Target, a bacterial YbhB/YbcL family Raf kinase inhibitor-like protein: MKLVSPAFACGEALPVDFTRHGANLSPALAWSELPTSTVTLALTCADPDASRLWYHWVIWNIPPHWTGLPQRFPRCAELQGLRQGTTSYRTLGFDGPEPPPGESHRYIFRLYALDRRLNLAAGAPAPQLERAMDGKVLATAGIKGLYTSPERSLSW

Starting nanobody, numbered sequentially along the chain: QVQLVESGGGSVQAGGSLRLSCAASGQTPLFYAMGWFRQAPGKEREGVAALEVIEGGTYYADSVKGRFTVSLDNAKNTVYLQMNSLKPEDTALYYCAATILYGDDLLLPSKYDYWGQGTQVTVSA

Here is the predicted structure of the unmutated complex.
């Protein structure tokens, strides 16, 4: 199972328009080589370098026949059977990086192939999604982008 | 691999109508937008009509506004172009295209990464 983006290669810089310092768009994502028994997909974006694990995106029940998500995915609770959850900002849908000034953080997009559809209400936070996925994950894939906030400056 | 297959082209007299279809087949991403483009002999490819897949916004070239309508059938994963009041100037090879990228001008060919092989539309005087 593979996860890629046309916006960045794994370990490369995440362009500013996919952060709160730019247009705050979700990047386009593409995946391939799903397990044949895949029923749904789930996806998270998380910052492990923040003071606590910070979730930027929470999605589940993605249709198994889709091979990716477009750039600027809508911030909605439900779309075509999929559901989105609440980020660590307490927002719905993708909400991009904003690390402290001068800090460089990793932003990990992780895709989960699941053996079933999840019965989890829209708006659930990532820890609830992770508990709901326990024992149901067939495979995972990931891509990471790096983002460095500008140094603290007088341009405030 | 994404395949876009156009159909519904042909010959018609001026003032007539045609309906083009474009089916996306294989395992496809959720697209941001789909569109129709055309290329007449000796001219550059130009945008005709486009549709935002999720939000439903539609966009038309000035030369076709009021005559052409773009629509989407999500259940069939198919985009349509209804062409009414056809003119000889509408004669061209018509292409279906799709993109996963967000952009502010969906009638630009450079915005699109997935293309069909085209279907011929010929409008006789």
């Amino acid at each position: 199972m593979k996860l890629v983006s046309p916006a960045f290669a794994c370990g490369e810089a995440l362009p500013v328009d996919f952060t709160r310092h730019g247009a705050n768009l979700s990047p386009a994502l593409a995946w391939s080589e799903l397990p044949t028994s895949t029923v749904t997909l789930a996806l998270t974006c998380a910052d492990p370098d923040a003071s606590r694990l910070w979730y930027h995106w929470v999605i589940w029940n993605i249709p198994p026949h889709w091979t990716g998500l477009p750039q600027r995915f809508p911030r909605c609770a439900e779309l075509q059977g999929l559901r989105q959850g609440t980020t660590s900002y307490r927002t719905l849908g993708f909400d991009g990086p904003e690390p402290p000034p001068g800090e460089s953080h990793r932003y990990i997009f992780r895709l989960y192939a699941l053996d079933r559809r999840l019965n989890l209400a829209a708006g659930a936070p990532a820890p609830q999604l992770e508990r709901a996925m326990d024992g149901k994950v067939l495979a995972t894939a990931g891509i990471k982008g790096l983002y460095t906030s500008p140094e603290r400056s007088l341009s405030w | 691999q994404v395949q876009l297959v156009e159909s519904g082209g042909g010959s018609v007299q001026a003032g007539g109508s045609l309906r083009l279809s474009c089916a996306a087949s294989g395992q496809t991403p959720l697209f941001y937008a789909m569109g129709w483009f055309r290329q007449a002999p000796g001219k550059e490819r130009e945008g005709v009509a486009a549709l935002e897949v999720i939000e439903g916004g539609t966009y038309y070239a000035d030369s076709v506004k009021g005559r052409f309508t773009v629509s989407l059938d999500n259940a069939k994963n198919t985009v349509y172009l209804q062409m009414n009041s056809l003119k000889p100037e509408d004669t061209a090879l018509y292409y279906c295209a799709a993109t996963i990228l967000y952009g502010d001008d969906l009638l630009l060919p450079s915005k699109y990464d997935y293309w069909g092989q085209g279907t011929q539309v010929t409008v006789s005087a």

All structures and effects on binding described here were computed, and however plausible they seem, none was measured.

## Mutant 1: Glu55Asp

With Glu55Asp in CDR2, the nanobody was predicted to bind far worse than the starting design, which remained the template for further mutation. Glu55 had formed a salt bridge with target Arg72, whereas the mutant could not be placed reliably on the target. Aspartate keeps the charge but is one methylene shorter, so reach probably mattered here.

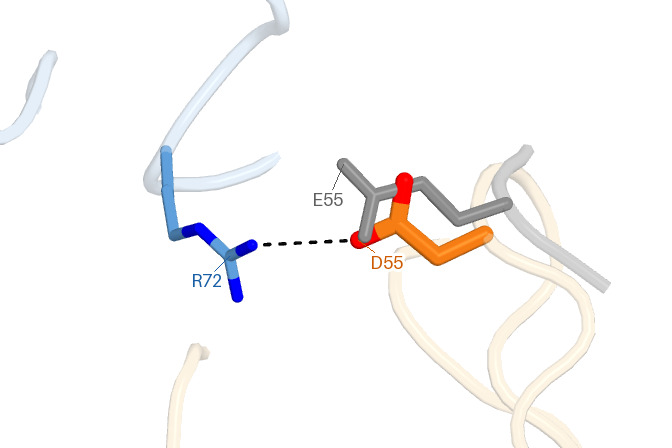
Glu55Asp beside target Arg72, with the old side chain in gray, the new one in orange and the target in blue. Only one of the repeated predictions is pictured each time, with dashes for its possible hydrogen bonds; the discussion ignores those that don't recur across predictions.

## Mutant 2: Gln27Leu

The CDR1 mutant Gln27Leu was predicted to bind worse than the template. Gln27 had rested against target Thr67, and with leucine the binding mode became uncertain. A polar amide may suit the neighbourhood of that threonine better than a purely hydrocarbon side chain.

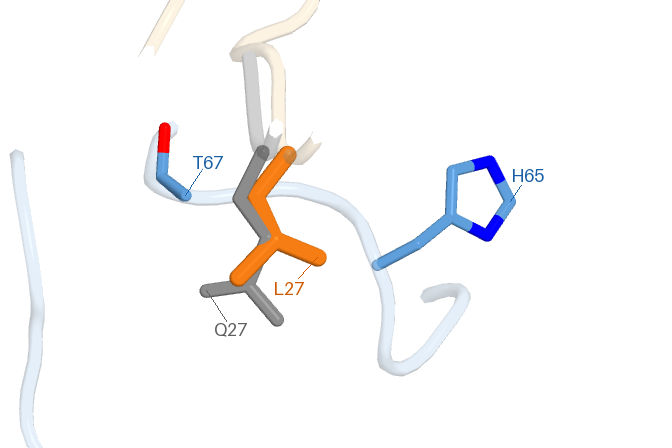
Gln27Leu with target His65 and Thr67.

## Mutant 3: Tyr102Asp

Tyr102Asp, in CDR3, made predicted binding much worse. The tyrosine had lain against target Leu25, Gln71 and Arg72, and no dependable complex emerged without it. Although aspartate could in principle pair with the arginine, its charge apparently could not replace the broad surface of a ring.

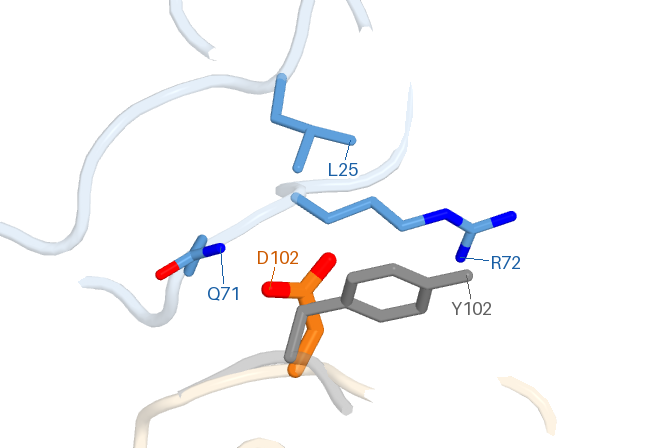
Tyr102Asp laid onto the template's pose, with target Leu25, Gln71 and Arg72.

## Mutant 4: Glu55Tyr

The Glu55Tyr mutant was predicted to bind better and became the template. In place of the salt bridge, Tyr55 hydrogen-bonded to the backbone of target Arg72 and packed against both that residue and Pro74. The nanobody's Tyr32 also gained a hydrogen bond to Arg72. Ring packing and hydrogen bonding together seemed to serve this target loop better than the charge pair had.

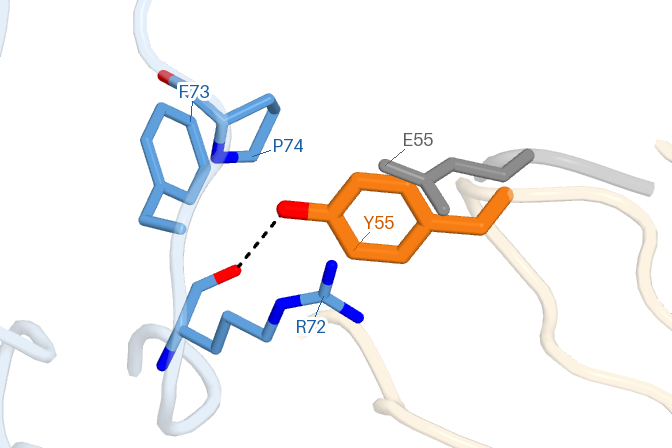
Glu55Tyr with target Arg72, Phe73 and Pro74.

## Mutant 5: Tyr32Asp

Introducing Tyr32Asp into CDR1 gave a design predicted to bind far worse than the new template. Tyr32 had both leaned on target Arg72 and hydrogen-bonded to it, while the mutant had no convincing docked arrangement. Aspartate presumably lacked the length and surface to do either job.

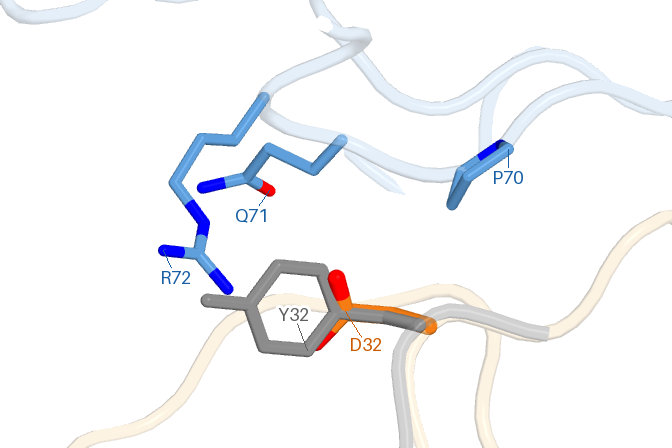
Tyr32Asp with target Pro70, Gln71 and Arg72.

## Mutant 6: Leu30Phe

Predicted binding was worse with Leu30Phe in CDR1. Leu30 had nestled against target Trp66 and Pro70, with a main-chain hydrogen bond to Gly68. Phenylalanine kept all of these and also reached target Leu79, so the contacts alone did not explain the decline. Its rigid ring may have fitted less comfortably than the branched leucine.

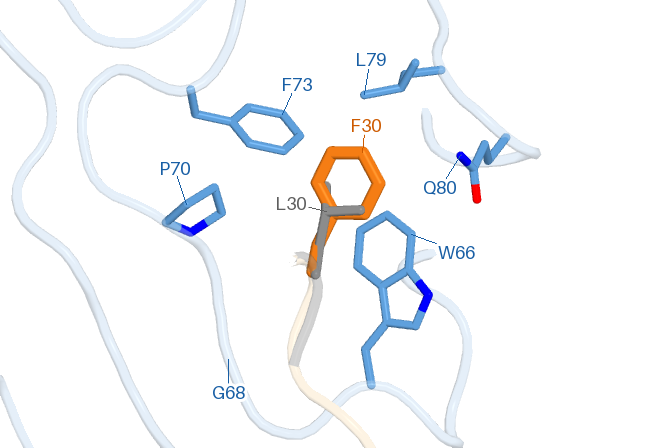
Leu30Phe among target Trp66, Gly68, Pro70, Phe73, Leu79 and Gln80.

## Mutant 7: Leu101Val

The CDR3 mutant Leu101Val was predicted to bind far worse. Leu101 had only grazed target Pro6, Ala28 and Gln71, yet with valine the nanobody's placement became doubtful. Such light contacts did not account for so large a loss, though valine's branching next to the backbone might have disturbed the shape of CDR3.

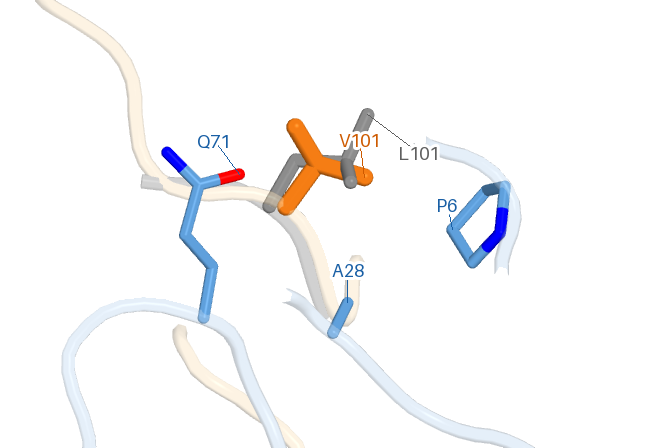
Leu101Val with target Pro6, Ala28 and Gln71.

## Mutant 8: Leu30Trp

With Leu30Trp, the nanobody was predicted to bind much worse. Leucine's packing against target Trp66 and Pro70 and its backbone bond to Gly68 gave way to an unreliable complex. The indole was probably too bulky to fit while the two backbones stayed close.

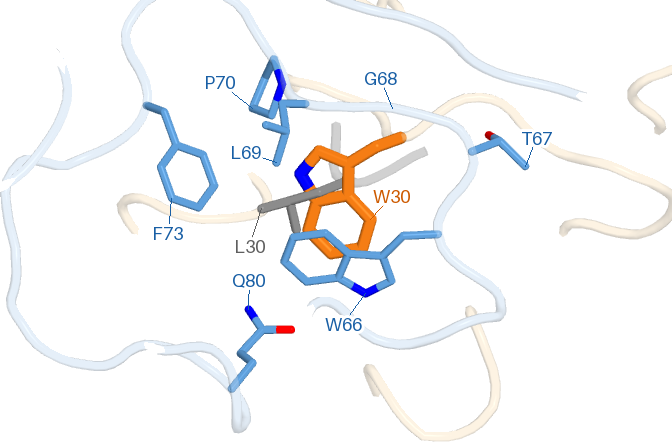
Leu30Trp beside the target stretch from Trp66 to Pro70, with Phe73 and Gln80.

## Mutant 9: Leu30Asn

Leu30Asn produced a mutant predicted to bind far worse, with no trustworthy position on the target. Asparagine is close to leucine in size but polar, which suggested that the contact with target Trp66 and Pro70 depended on hydrophobic character as well as volume.

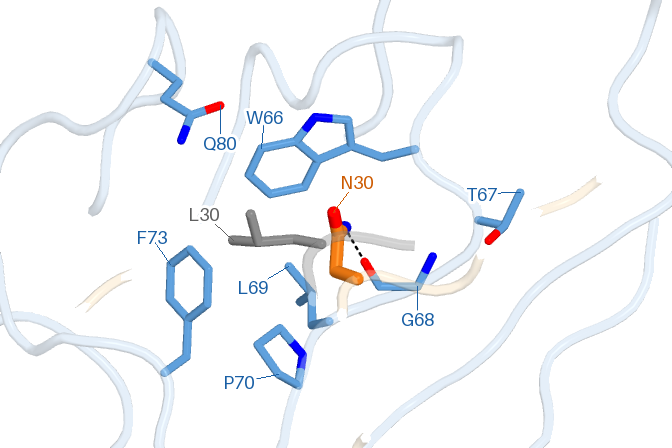
Leu30Asn with target Trp66 through Pro70, Phe73 and Gln80.

## Mutant 10: Ile54Phe

In CDR2, Ile54Phe left predicted binding far worse. Phenylalanine touched target Pro74 and Leu79 just as isoleucine had, but CDR1 lost its hold on target Gly68: both the packing of nanobody Pro29 and the backbone hydrogen bond from Leu30 disappeared. The larger side chain may have shifted the nanobody enough to loosen a neighbouring loop.

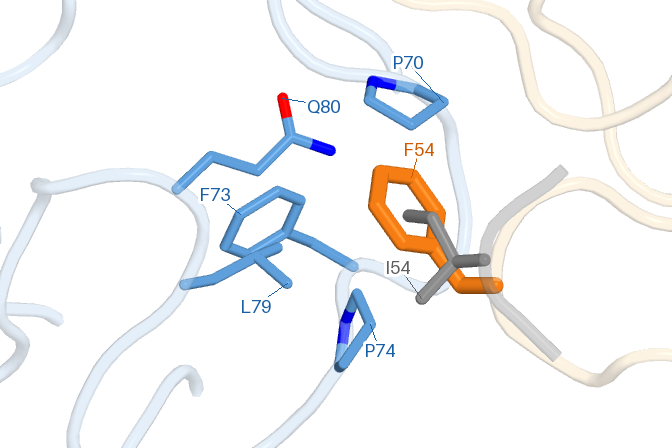
Ile54Phe with target Pro70, Phe73, Pro74, Leu79 and Gln80.

## Mutant 11: Ile100Leu

Ile100Leu, in CDR3, gave better predicted binding and joined Glu55Tyr in the template. Leucine preserved the contact with target Ala28 and the main-chain hydrogen bond to Gln71, and added packing against Pro70. Next to it, nanobody Leu101 settled onto target Pro6. Moving the branch point one carbon outward apparently let the same hydrophobic volume fit more closely.

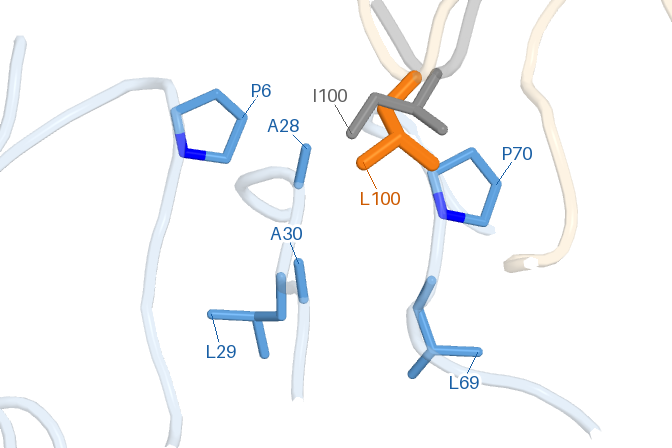
Ile100Leu with target Pro6, Ala28, Leu29, Ala30, Leu69 and Pro70.

## Mutant 12: Leu30Ser

Against this updated template, the Leu30Ser mutant was predicted to bind far worse. Where leucine had covered target Trp66 and Pro70, serine yielded no well-defined complex. Being both small and polar, it probably offered little to those nonpolar rings.

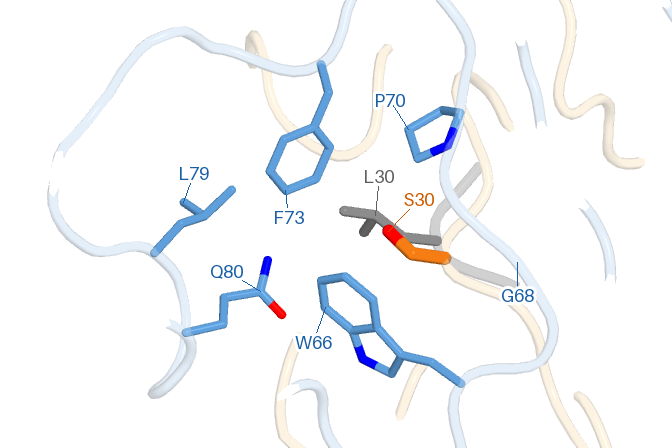
Leu30Ser with target Trp66, Gly68, Pro70, Phe73, Leu79 and Gln80.

## Mutant 13: Leu30Tyr

The nanobody carrying Leu30Tyr was predicted to bind worse. Tyrosine retained leucine's interactions with target Trp66, Gly68 and Pro70, extended to Leu79 and Gln80, and hydrogen-bonded to Gln80. As with phenylalanine, the added contacts did not explain the result, and the cost of accommodating a ring may have outweighed them.

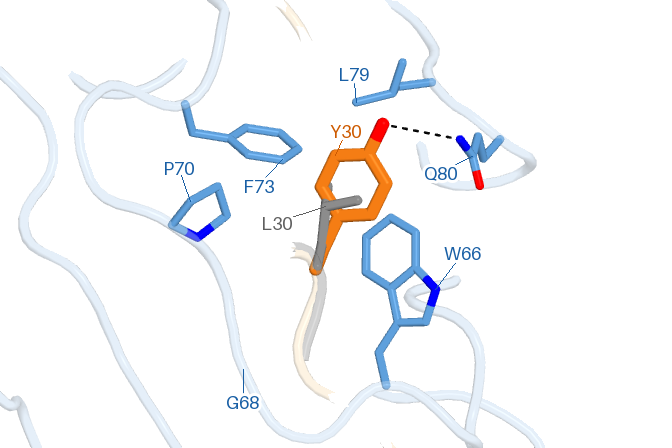
Leu30Tyr among target Trp66, Gly68, Pro70, Phe73, Leu79 and Gln80.

## Mutant 14: Tyr55Ser

Tyr55Ser made predicted binding much worse. Tyr55 had engaged target Arg72 and Pro74, but serine made no lasting contact. Elsewhere in the nanobody, Tyr32 lost its hydrogen bond to target Arg72 and Leu100 came away from target Pro70, although Ile54 gained packing against target Phe73 and Leu79. The ring at position 55 therefore seemed to support contacts beyond its own.

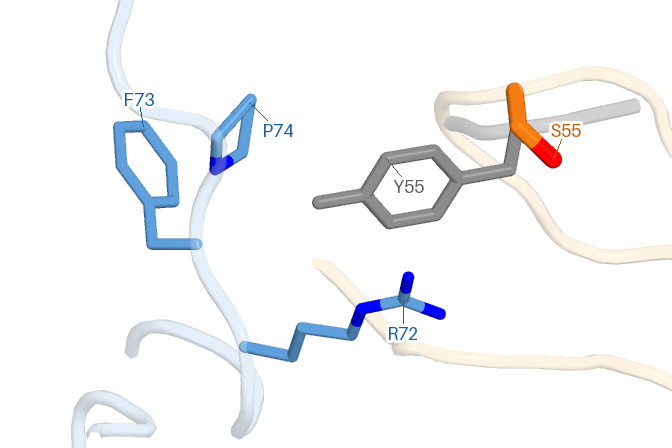
Tyr55Ser with target Arg72, Phe73 and Pro74.

## Mutant 15: Phe31Trp

The CDR1 mutant Phe31Trp was predicted to bind better and was kept. Both the old and the new ring only brushed target Pro70, while nanobody Ile54 gained contact with target Phe73. Direct contacts at position 31 did not explain the gain, which may have come from a subtle repositioning of the binding loops.

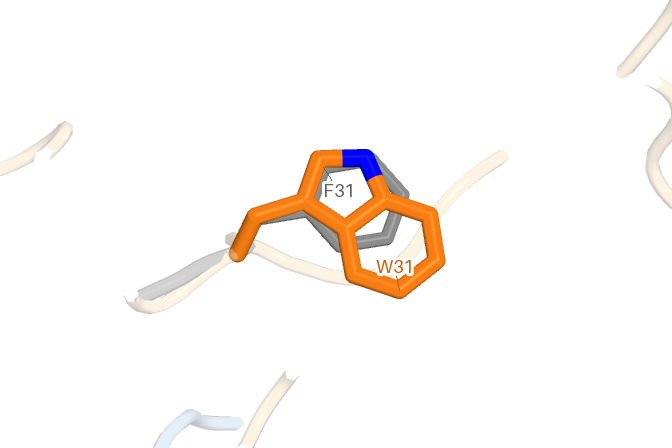
Phe31Trp, with no target residue near enough to be drawn.

## The final design

The best design combined Phe31Trp, Glu55Tyr and Ile100Leu. It was predicted to bind far better than the starting nanobody, and its interface was modelled with confidence.

Final sequence: QVQLVESGGGSVQAGGSLRLSCAASGQTPLWYAMGWFRQAPGKEREGVAALEVIYGGTYYADSVKGRFTVSLDNAKNTVYLQMNSLKPEDTALYYCAATLLYGDDLLLPSKYDYWGQGTQVTVSA

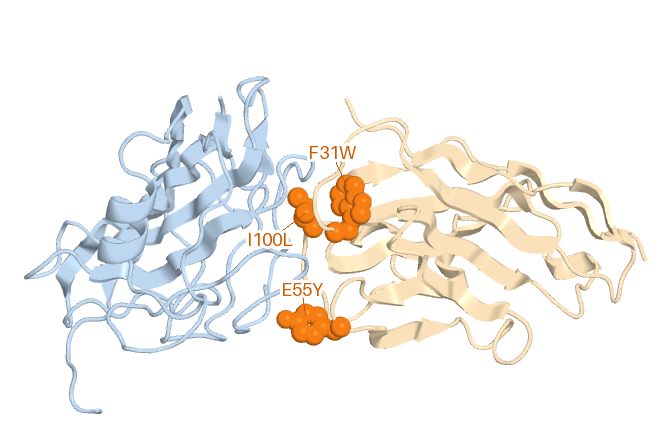
The whole final complex, with the target in pale blue, the nanobody in pale orange and the side chains changed by Phe31Trp, Glu55Tyr and Ile100Leu as orange spheres.

## What the target wanted from a binder

The predictions favored a nanobody that followed the target loop from His65 to Pro74, pairing with its backbone and packing closely around it. Main-chain hydrogen bonds joined nanobody Thr28, Leu30 and Leu100 to target Thr67, Gly68 and Gln71, respectively.

Around target Arg72, they favored tyrosines at nanobody positions 32, 55 and 102. The hydrophobic contacts were best served by aliphatic side chains of particular shapes: Leu30 on target Trp66 and Pro70, Ile54 on target Phe73 and Pro74, Leu100 on target Pro70, and Leu101 on target Pro6. Glutamine was preferred to leucine at nanobody position 27, and tryptophan to phenylalanine at 31, the latter perhaps indirectly.

The predictions argued against replacing the three tyrosines with short polar residues, even acidic ones facing the arginine. They also disfavored shortening Leu101, making position 30 polar, and placing aromatic rings at 30 or 54, even where a ring touched more of the target.